The nanobody covered a mixed surface on a bacterial Nudix hydrolase domain-containing protein: a glutamate-rich helix, the loop leading into it, a short strand, and a neighbouring patch of arginine and tryptophan. All structures here were computed, and every statement about binding came from a prediction of the interface, not a measurement.

Target sequence: MTPFKLLTLENQLTDRWLNYYEAVYQNHEHQLIHYHFVSRQADLTVNTLKQPLKAAAVGIFCLNQDASQVLLVKQFRLPLNDYIYGSPAGLIDPGETVEQTIQREIQEETGYQHVTVQQIFKPSYSTPGITDGAITQAICVITDATPGKAHLEAAEALDAVWVDRQTAQSILDHEKVSGRTQLLLWQWINGGLTLPSF

Starting nanobody: QVQLVETGGGSVQAGDSLTLSCAASERNFSKLRMGWYRQVPGKEREPVAALGYSGSYINYADSVEGRFTISRDNAKNTMYLRMSSLKPEDTAVYYCAARFKGSYIDEGFYWGQGTQVTVSS

Modelled complex:
């Protein structure tokens, strides 16, 4: 039994990839609730708003081979007008699998070619009070000693940096961090992520 | 907004070569990840080739690897698909597509209008 019944759904404003919706619900007391949110989906209806979970993007938490360092990205985020630390991440292109997205994003961001996927979580929501957007989180190991030469020249977009646990703790204490990366760093620092030895 | 225009489609015989061009109206062309997709009527668009910004990544669909070459000329704001050893199964509408990297500029995925390639036996 749900606490609310969805009555209407209206796309009130479309940007290129952002659609601003109003949903009207009725609660158990027959009161109307007007709720606004943003979606990348331009054609949502009352019948399609509830749908199977599907990720639009992949987050990639990367460790080096002995798990002594993690790869972080310091990235300027336009909605925040500031830099934050996070993990490599990117949107899934049409027709691309999650594994293909991981390999492509790591190659583009860092130049590394040998990425071992340790775990891919089921998709999960990013900010469900504001958007229906979801991502798939992955944990990976980079086994290369050095990145490819062409990817070093792309490295200016690479605010990517390997950090050890001490530096990661300082980042958690003193810097802005994305939510998923915050929790994964905390777990990794405190020994909560166990990876097989190679 | 990014506008993409394909040219170079046409009818050719099996075994022939053809080069498609995609001109982009975008001053940050070098920051685009671009690619080619194709669509046969009644089927979903499928990826053909992808090209990262500044040569950071190249990928081909298995069915075209070794026969097709994707490239870009940032000075001309143009991407190319050189298709050689064409087969009847390469017959499709070919679309160029582009996206900016991350949240740098915007997160849109842009499509051209398409150009027909027809390969006869």
């Amino acid at each position: 039994m749900t606490p609310f019944k969805l009555l209407t759904l209206e796309n009130q404003l479309t940007d290129r990839w952002l659609n601003y919706y109003e949903a009207v619900y009725q609660n158990h007391e027959h009161q109307l609730i007007h709720y606004h949110f943003v979606s990348r989906q331009a054609d949502l209806t009352v019948n399609t708003l509830k749908q199977p979970l599907k990720a639009a993007a992949v987050g990639i938490f990367c460790l080096n081979q002995d798990a002594s360092q993690v790869l972080l990205v310091k990235q300027f985020r336009l909605p925040l007008n500031d830099y934050i630390y996070g993990s490599p991440a990117g949107l899934i292109d049409p027709g691309e699998t999650v594994e293909q997205t991981i390999q492509r994003e790591i190659q583009e961001e860092t130049g590394y070619q040998h990425v071992t996927v340790q775990q891919i979580f089921k998709p999960s929501y990013s900010t469900p009070g504001i958007t229906d957007g979801a991502i798939t989180q992955a944990i990976c190991v980079i086994t290369d000693a050095t990145p490819g030469k062409a990817h070093l020249e792309a490295a200016e977009a690479l605010d990517a940096v390997w950090v050890d646990r001490q530096t990661a703790q300082s980042i958690l204490d003193h810097e802005k961090v994305s939510g998923r990366t915050q929790l994964l760093l905390w777990q990794w620092i405190n020994g909560g992520l166990t990876l097989p030895s190679f | 907004q990014v506008q993409l225009v394909e040219t170079g489609g046409g009818s050719v015989q099996a075994g022939d070569s053809l080069t498609l061009s995609c001109a982009a109206s975008e001053r940050n062309f070098s920051k685009l990840r671009m690619g080619w997709y194709r669509q046969v009527p009644g089927k979903e668009r499928e990826p053909v080739a992808a090209l990262g910004y500044s040569g950071s990544y190249i990928n081909y669909a298995d069915s075209v690897e070794g026969r097709f070459t994707i490239s870009r000329d940032n000075a001309k704001n143009t991407m190319y698909l050189r298709m050689s050893s064409l087969k009847p199964e390469d017959t499709a509408v070919y679309y160029c597509a582009a996206r900016f990297k991350g949240s740098y500029i915007d997160e849109g995925f842009y499509w051209g209008q398409g150009t027909q390639v027809t390969v006869s036996s």

Numbering ran sequentially along each chain, without an antibody scheme. At the start, binder Arg33 in CDR1 formed salt bridges with target Asp93 and Glu108, while Tyr57 in CDR2 lay against the helix. In CDR3, Arg99 paired with target Asp93 and Glu107 with target Arg40. Binder Tyr37, Phe109 and Trp111 gathered around target Pro94.

The first variant, p.Ser54Thr, changed a CDR2 serine that had no stable contact with the target. It was predicted to bind better and became the working design. The threonine had no lasting partner either, so contacts did not explain the gain, although its branched side chain may have steadied the loop.

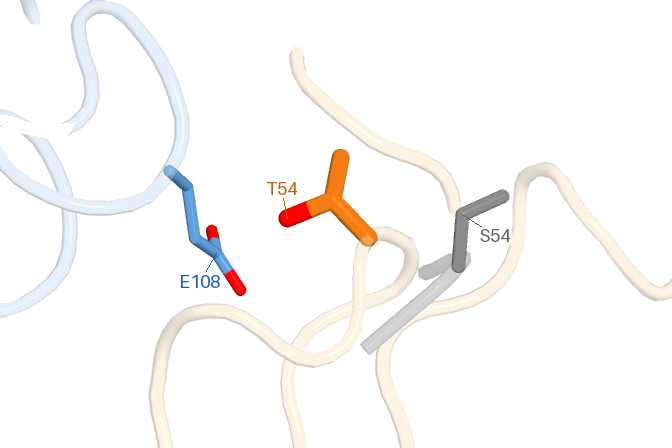
The p.Ser54Thr substitution, with the old side chain in gray, the new one in orange and target Glu108 in blue. Only one of the repeated predictions is pictured each time, with dashes for its possible hydrogen bonds; the text follows the consensus of the predictions, so the two can differ.

In p.Ser56Glu, an acid replaced a CDR2 serine whose backbone hydrogen-bonded to target Gln107. This was predicted to impair binding severely. The complex could not be placed reliably; repulsion from the acidic helix was one plausible cause.

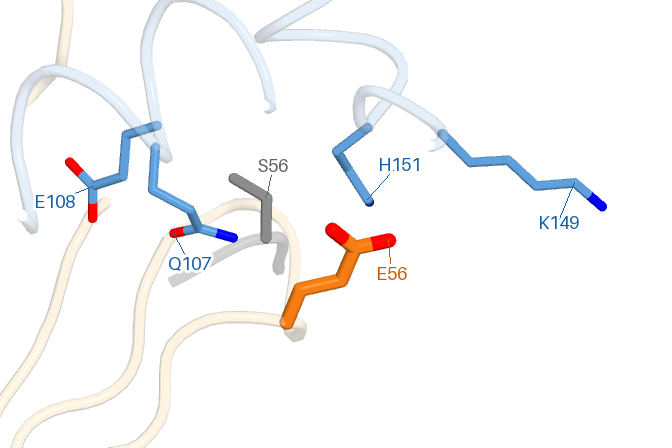
The p.Ser56Glu site with target Gln107, Glu108, Lys149 and His151.

Ser103 in CDR3 hydrogen-bonded to target Arg77 before the substitution p.Ser103Asp. The variant was predicted to bind worse. Aspartate lost that bond and only grazed target Gln75 and Leu78, suggesting that it was poorly placed to pair with the arginine despite their opposite charges.

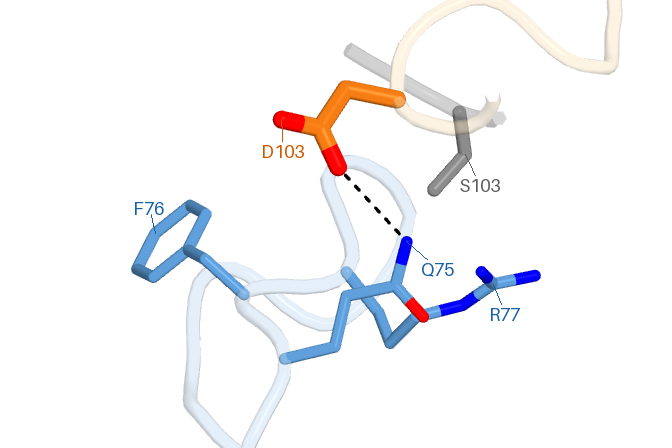
The p.Ser103Asp site with target Gln75, Phe76 and Arg77.

With p.Thr54Val, the CDR2 threonine, still without a stable target partner, traded its hydroxyl for a methyl group. The result was predicted to bind far worse, and no dependable binding arrangement emerged. Since the two residues are nearly alike in shape, the hydroxyl probably mattered, and branching alone was insufficient.

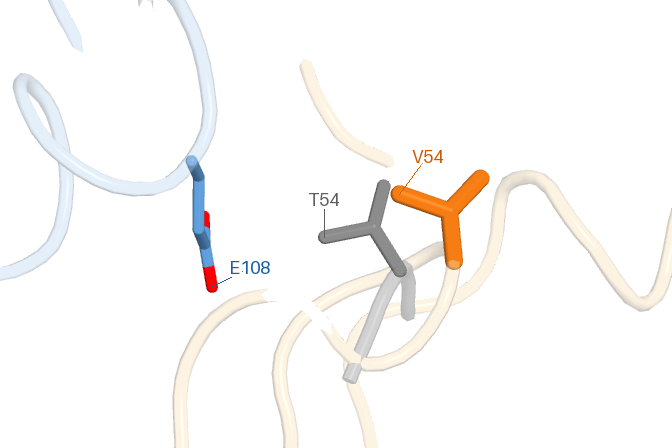
The p.Thr54Val substitution beside target Glu108.

The pair p.Ser56Arg/p.Gly108Ala altered the serine bonded through its backbone to target Gln107 and a CDR3 glycine that brushed target Trp17. It was predicted to improve binding, and both substitutions joined Thr54 in the working design. Arg56 lay against target Gly111, and the backbones of binder Tyr53, Thr54 and Arg56 now hydrogen-bonded to target Glu108. Binder Arg33 gained a salt bridge to target Glu105, while Ala108 lightly met target Arg16 and Trp17. Closer seating of CDR2 was a likely reason, though neither substitution was tested alone.

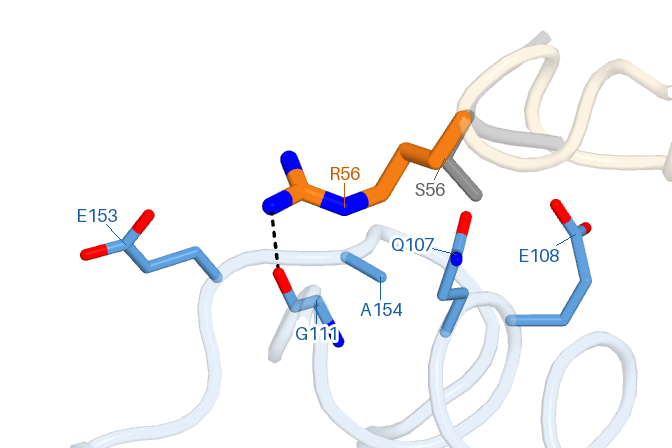
The p.Ser56Arg site with target Gln107, Glu108 and Gly111.

The substitution p.Arg33Lys changed a CDR1 arginine that bridged target Asp93 and Glu105, hydrogen-bonded to the backbone of target Leu91, and rested against the like-charged target Arg104. Lysine was predicted to impair binding. It kept the Asp93 and Arg104 contacts but lost the others, suggesting that a single amine could not span the partners reached by arginine's broad guanidinium group.

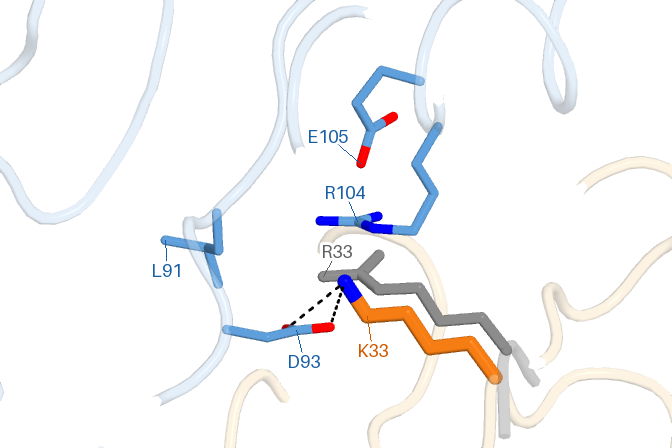
The p.Arg33Lys site among target Leu91, Asp93, Arg104 and Glu105.

By the time of p.Thr54Glu, binder Thr54 sat against target Glu108 and hydrogen-bonded to it through both backbone and hydroxyl. This variant was predicted to bind worse. Glu54 found no stable partner, and binder Arg56 and Tyr57 lost their backbone bonds to Glu108. Replacing a hydrogen-bond donor with an acid probably repelled the target carboxylate and loosened the loop.

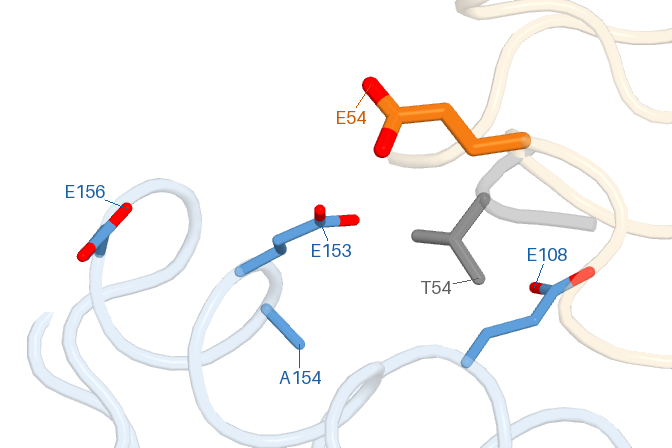
The p.Thr54Glu site with target Glu108, Glu153, Ala154 and Glu156.

Next, p.Gly52Thr added a side chain to a CDR2 glycine that only skimmed target Glu108. It was predicted to impair binding greatly. Threonine pressed against Glu108, but binder Tyr53 and Thr54 lost their backbone bonds to that residue, and binder Arg33 switched its salt bridge from target Glu105 to Glu108. The added bulk apparently intruded on space the glutamate needed to meet the loop.

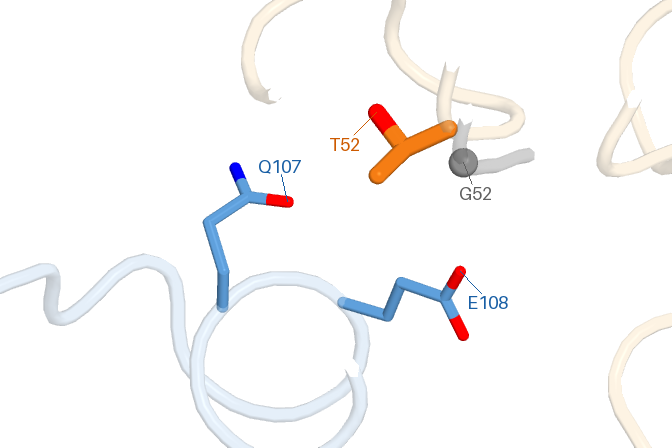
The p.Gly52Thr substitution beside target Gln107 and Glu108.

Two CDR2 tyrosines changed in p.Tyr53Leu/p.Tyr57Gln. Both had contacted target Glu108, including through backbone hydrogen bonds; Tyr53 also bonded to target Glu109, and Tyr57 lay along target Gln103, Arg104 and Gln107. The variant was predicted to bind far worse, and its placement was uncertain. Losing aromatic cover over the helix was a reasonable explanation, but each tyrosine's share remained unknown.

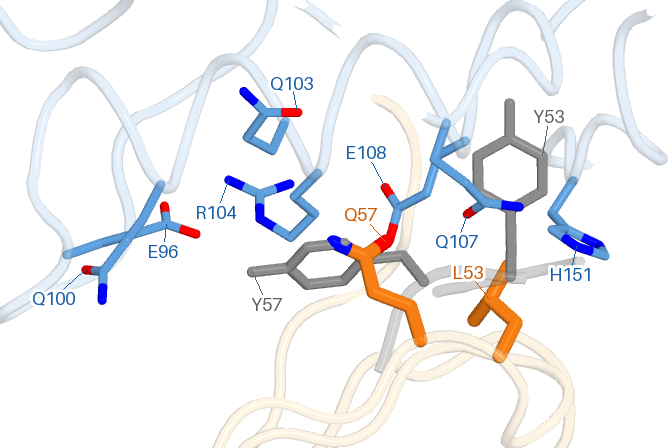
The p.Tyr53Leu/p.Tyr57Gln sites with target residues including Gln103, Arg104, Gln107 and Glu108.

In CDR3, p.Glu107Tyr replaced a glutamate that paired with target Arg40 and leaned on target Trp17 and Leu91. It was predicted to bind about equally well and was not kept. Tyrosine retained the nonpolar contacts without the salt bridge, and binder Tyr57 lost contact with target Gln107. Packing by the ring may have offset these losses.

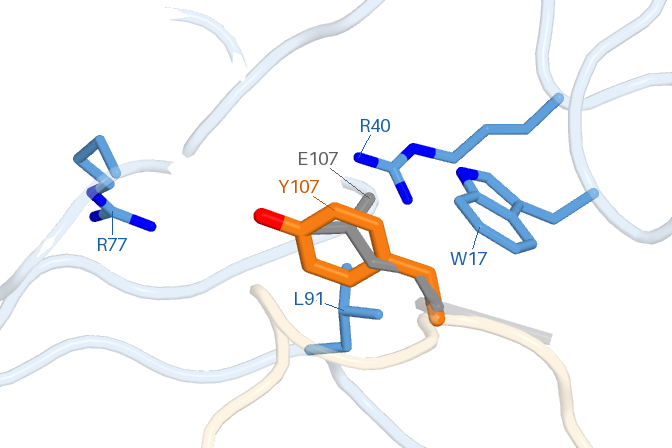
The p.Glu107Tyr site among target Trp17, Arg40, Arg77 and Leu91.

The neighbouring substitution, p.Ala108Arg, lengthened a binder residue in light contact with target Arg16 and Trp17. Predicted binding was essentially unchanged, so alanine stayed. Arginine met both residues more fully but brought positive charge close to Arg16, which lost its salbridge partner, binder Asp106. Binder Arg56 also lost its backbone bond to target Glu108. These effects seemed to cancel.

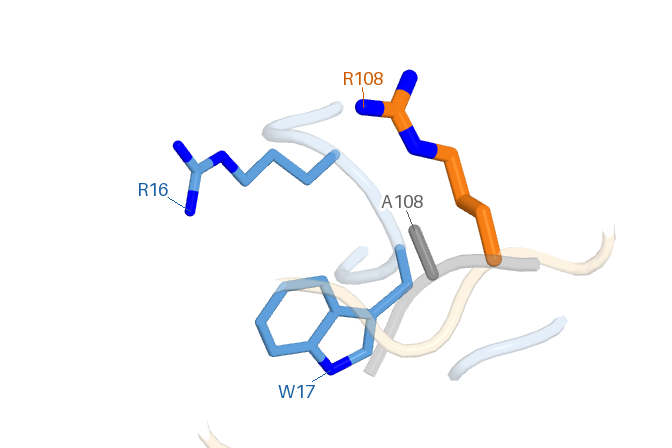
The p.Ala108Arg substitution beside target Arg16 and Trp17.

With p.Ser103Gly, CDR3 gave up the hydroxyl that bonded to target Arg77. This was predicted to improve binding, and glycine entered the working design. It made only glancing contact with target Gln75, Phe76, Arg77 and Leu78, which did not itself explain the gain. Glycine's backbone freedom may have let the loop settle with less strain.

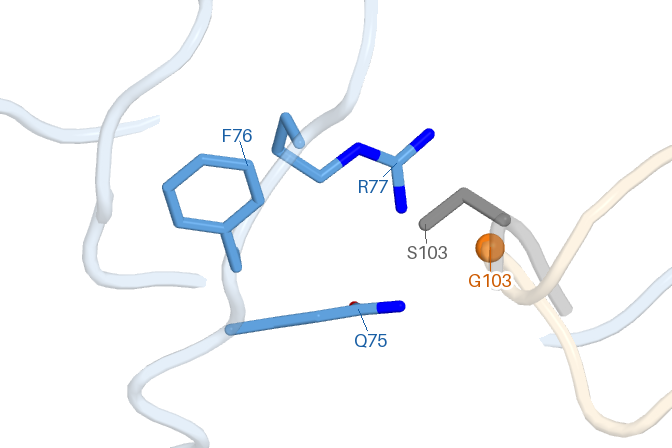
The p.Ser103Gly site with target Gln75, Phe76 and Arg77.

The variant p.Asn59Ser shortened a CDR2 residue that scarcely reached target Gln100. It was predicted to bind much as before and was not carried forward. Serine made the same faint contact, consistent with a peripheral position.

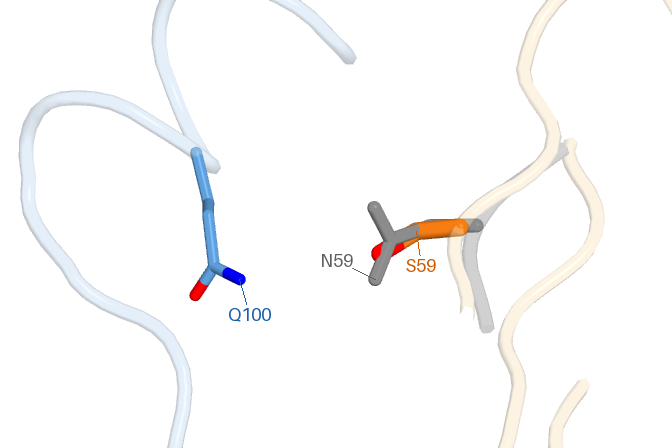
The p.Asn59Ser substitution beside target Gln100.

In p.Gly103Thr/p.Ala108Gly, the binder glycine skirting the target strand changed together with the alanine now resting on target Arg16 and Trp17. The combination was predicted to impair binding. Thr103 brushed target Gln75, Phe76 and Leu78, and Gly108 only grazed Trp17, although binder Arg99 gained a bond to the backbone of target Ile92. A more constrained turn, lost alanine packing or both could have been responsible.

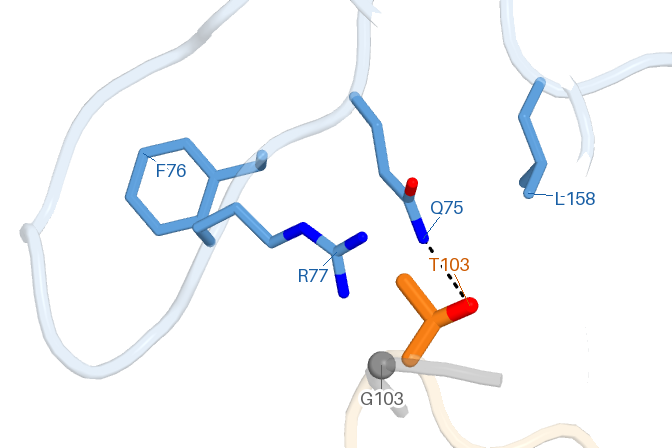
The p.Gly103Thr site with target Gln75, Phe76, Arg77 and Leu158.

The pair p.Gly55Arg/p.Phe109Leu replaced a CDR2 glycine just touching target Glu108 and a CDR3 ring lying on target Asp93 and Pro94. It was predicted to bind far worse, and the nanobody shifted. Arg55 had no stable partner, Leu109 kept only Pro94, and binder Thr54 lost its hydrogen bonds to Glu108. New salt bridges from binder Lys101 to target Glu105 and Glu109 did not compensate. Either a distorted CDR2 turn or the missing ring might have caused the shift.

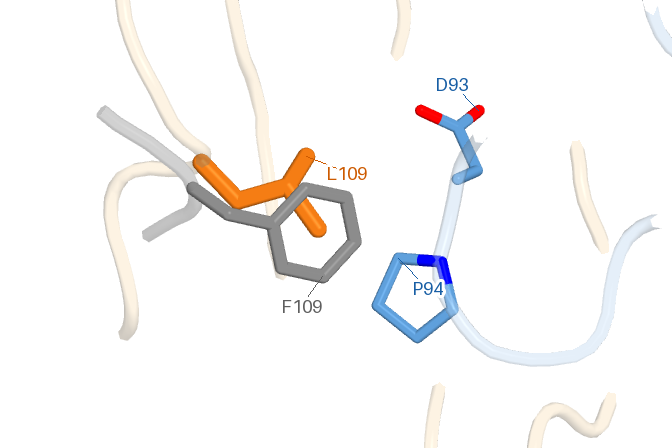
The p.Phe109Leu substitution beside target Asp93 and Pro94.

With p.Tyr53Lys/p.Phe109Arg, basic residues replaced the tyrosine bonded to target Glu108 and Glu109 and the phenylalanine covering target Asp93 and Pro94. This was predicted to impair binding severely, leaving no trustworthy model of the contacts. Positive charge near target acids apparently could not stand in for the rings, though the two effects were not separated.

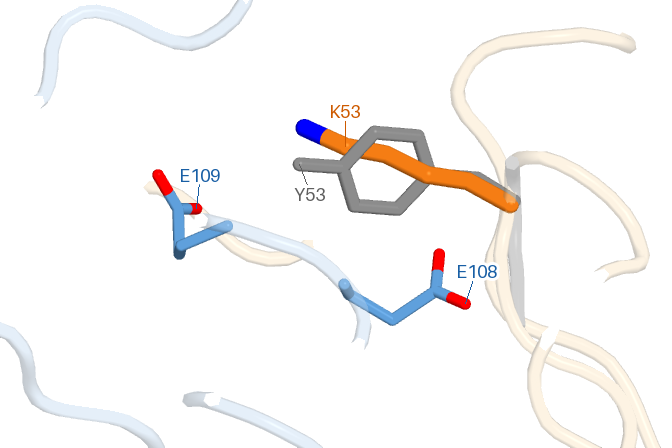
The p.Tyr53Lys substitution laid onto the working design's pose, with target Glu108 and Glu109.

The variant p.Arg56Asn/p.Gly103Tyr changed the CDR3 glycine beside the strand and the CDR2 arginine, which touched target Gly111 and bonded to the backbones of target Gln107 and Glu108. It was predicted to bind worse. Asn56 merely brushed target Ala150, while Tyr103 lay against target Arg77 and binder Tyr53 gained a bond to the Glu108 backbone. The loss of arginine's reach, glycine's flexibility or both probably outweighed the new contacts.

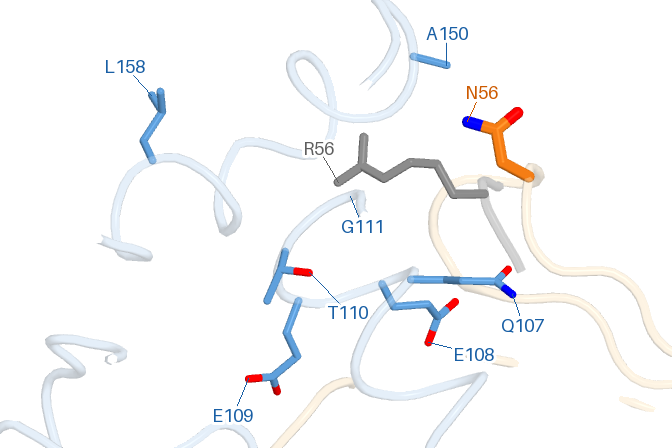
The p.Arg56Asn site with target residues including Gln107, Glu108, Gly111 and Ala150.

The best design overall carried p.Ser54Thr/p.Ser56Arg/p.Ser103Gly/p.Gly108Ala. It was predicted to bind far better than the starting nanobody, with a confidently modelled interface.

Final sequence: QVQLVETGGGSVQAGDSLTLSCAASERNFSKLRMGWYRQVPGKEREPVAALGYTGRYINYADSVEGRFTISRDNAKNTMYLRMSSLKPEDTAVYYCAARFKGGYIDEAFYWGQGTQVTVSS

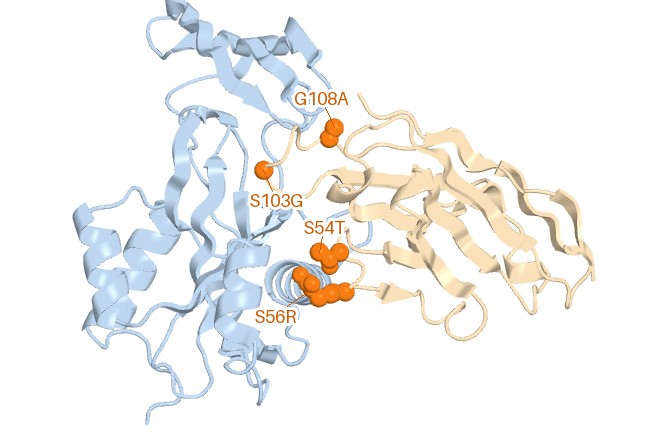
The final complex, with the target in pale blue, the binder in pale orange and the side chains that differ from the start as orange spheres.

Above all, the predictions favored a CDR2 that held target Glu108 with backbone hydrogen bonds. In the binder, this meant glycine at 52 to leave room, threonine at 54 to supply a hydroxyl and, on evidence from paired substitutions, tyrosines at 53 and 57, glycine at 55 and arginine at 56. Arginine was preferred to lysine at binder position 33, facing target Asp93 alongside binder Arg99. The aromatic cluster around target Pro94 persisted, although only binder Phe109 was varied, and never alone. In CDR3, glycine was favored at 103, while 107 tolerated tyrosine and 108 accepted alanine or arginine against target Trp17.

The predictions disfavored acids at binder positions 54, 56 and 103, valine at 54, added bulk at 52, and combinations that removed interface rings. New salt bridges or extra packing did not improve predicted binding when CDR2 lost part of its hold on target Glu108.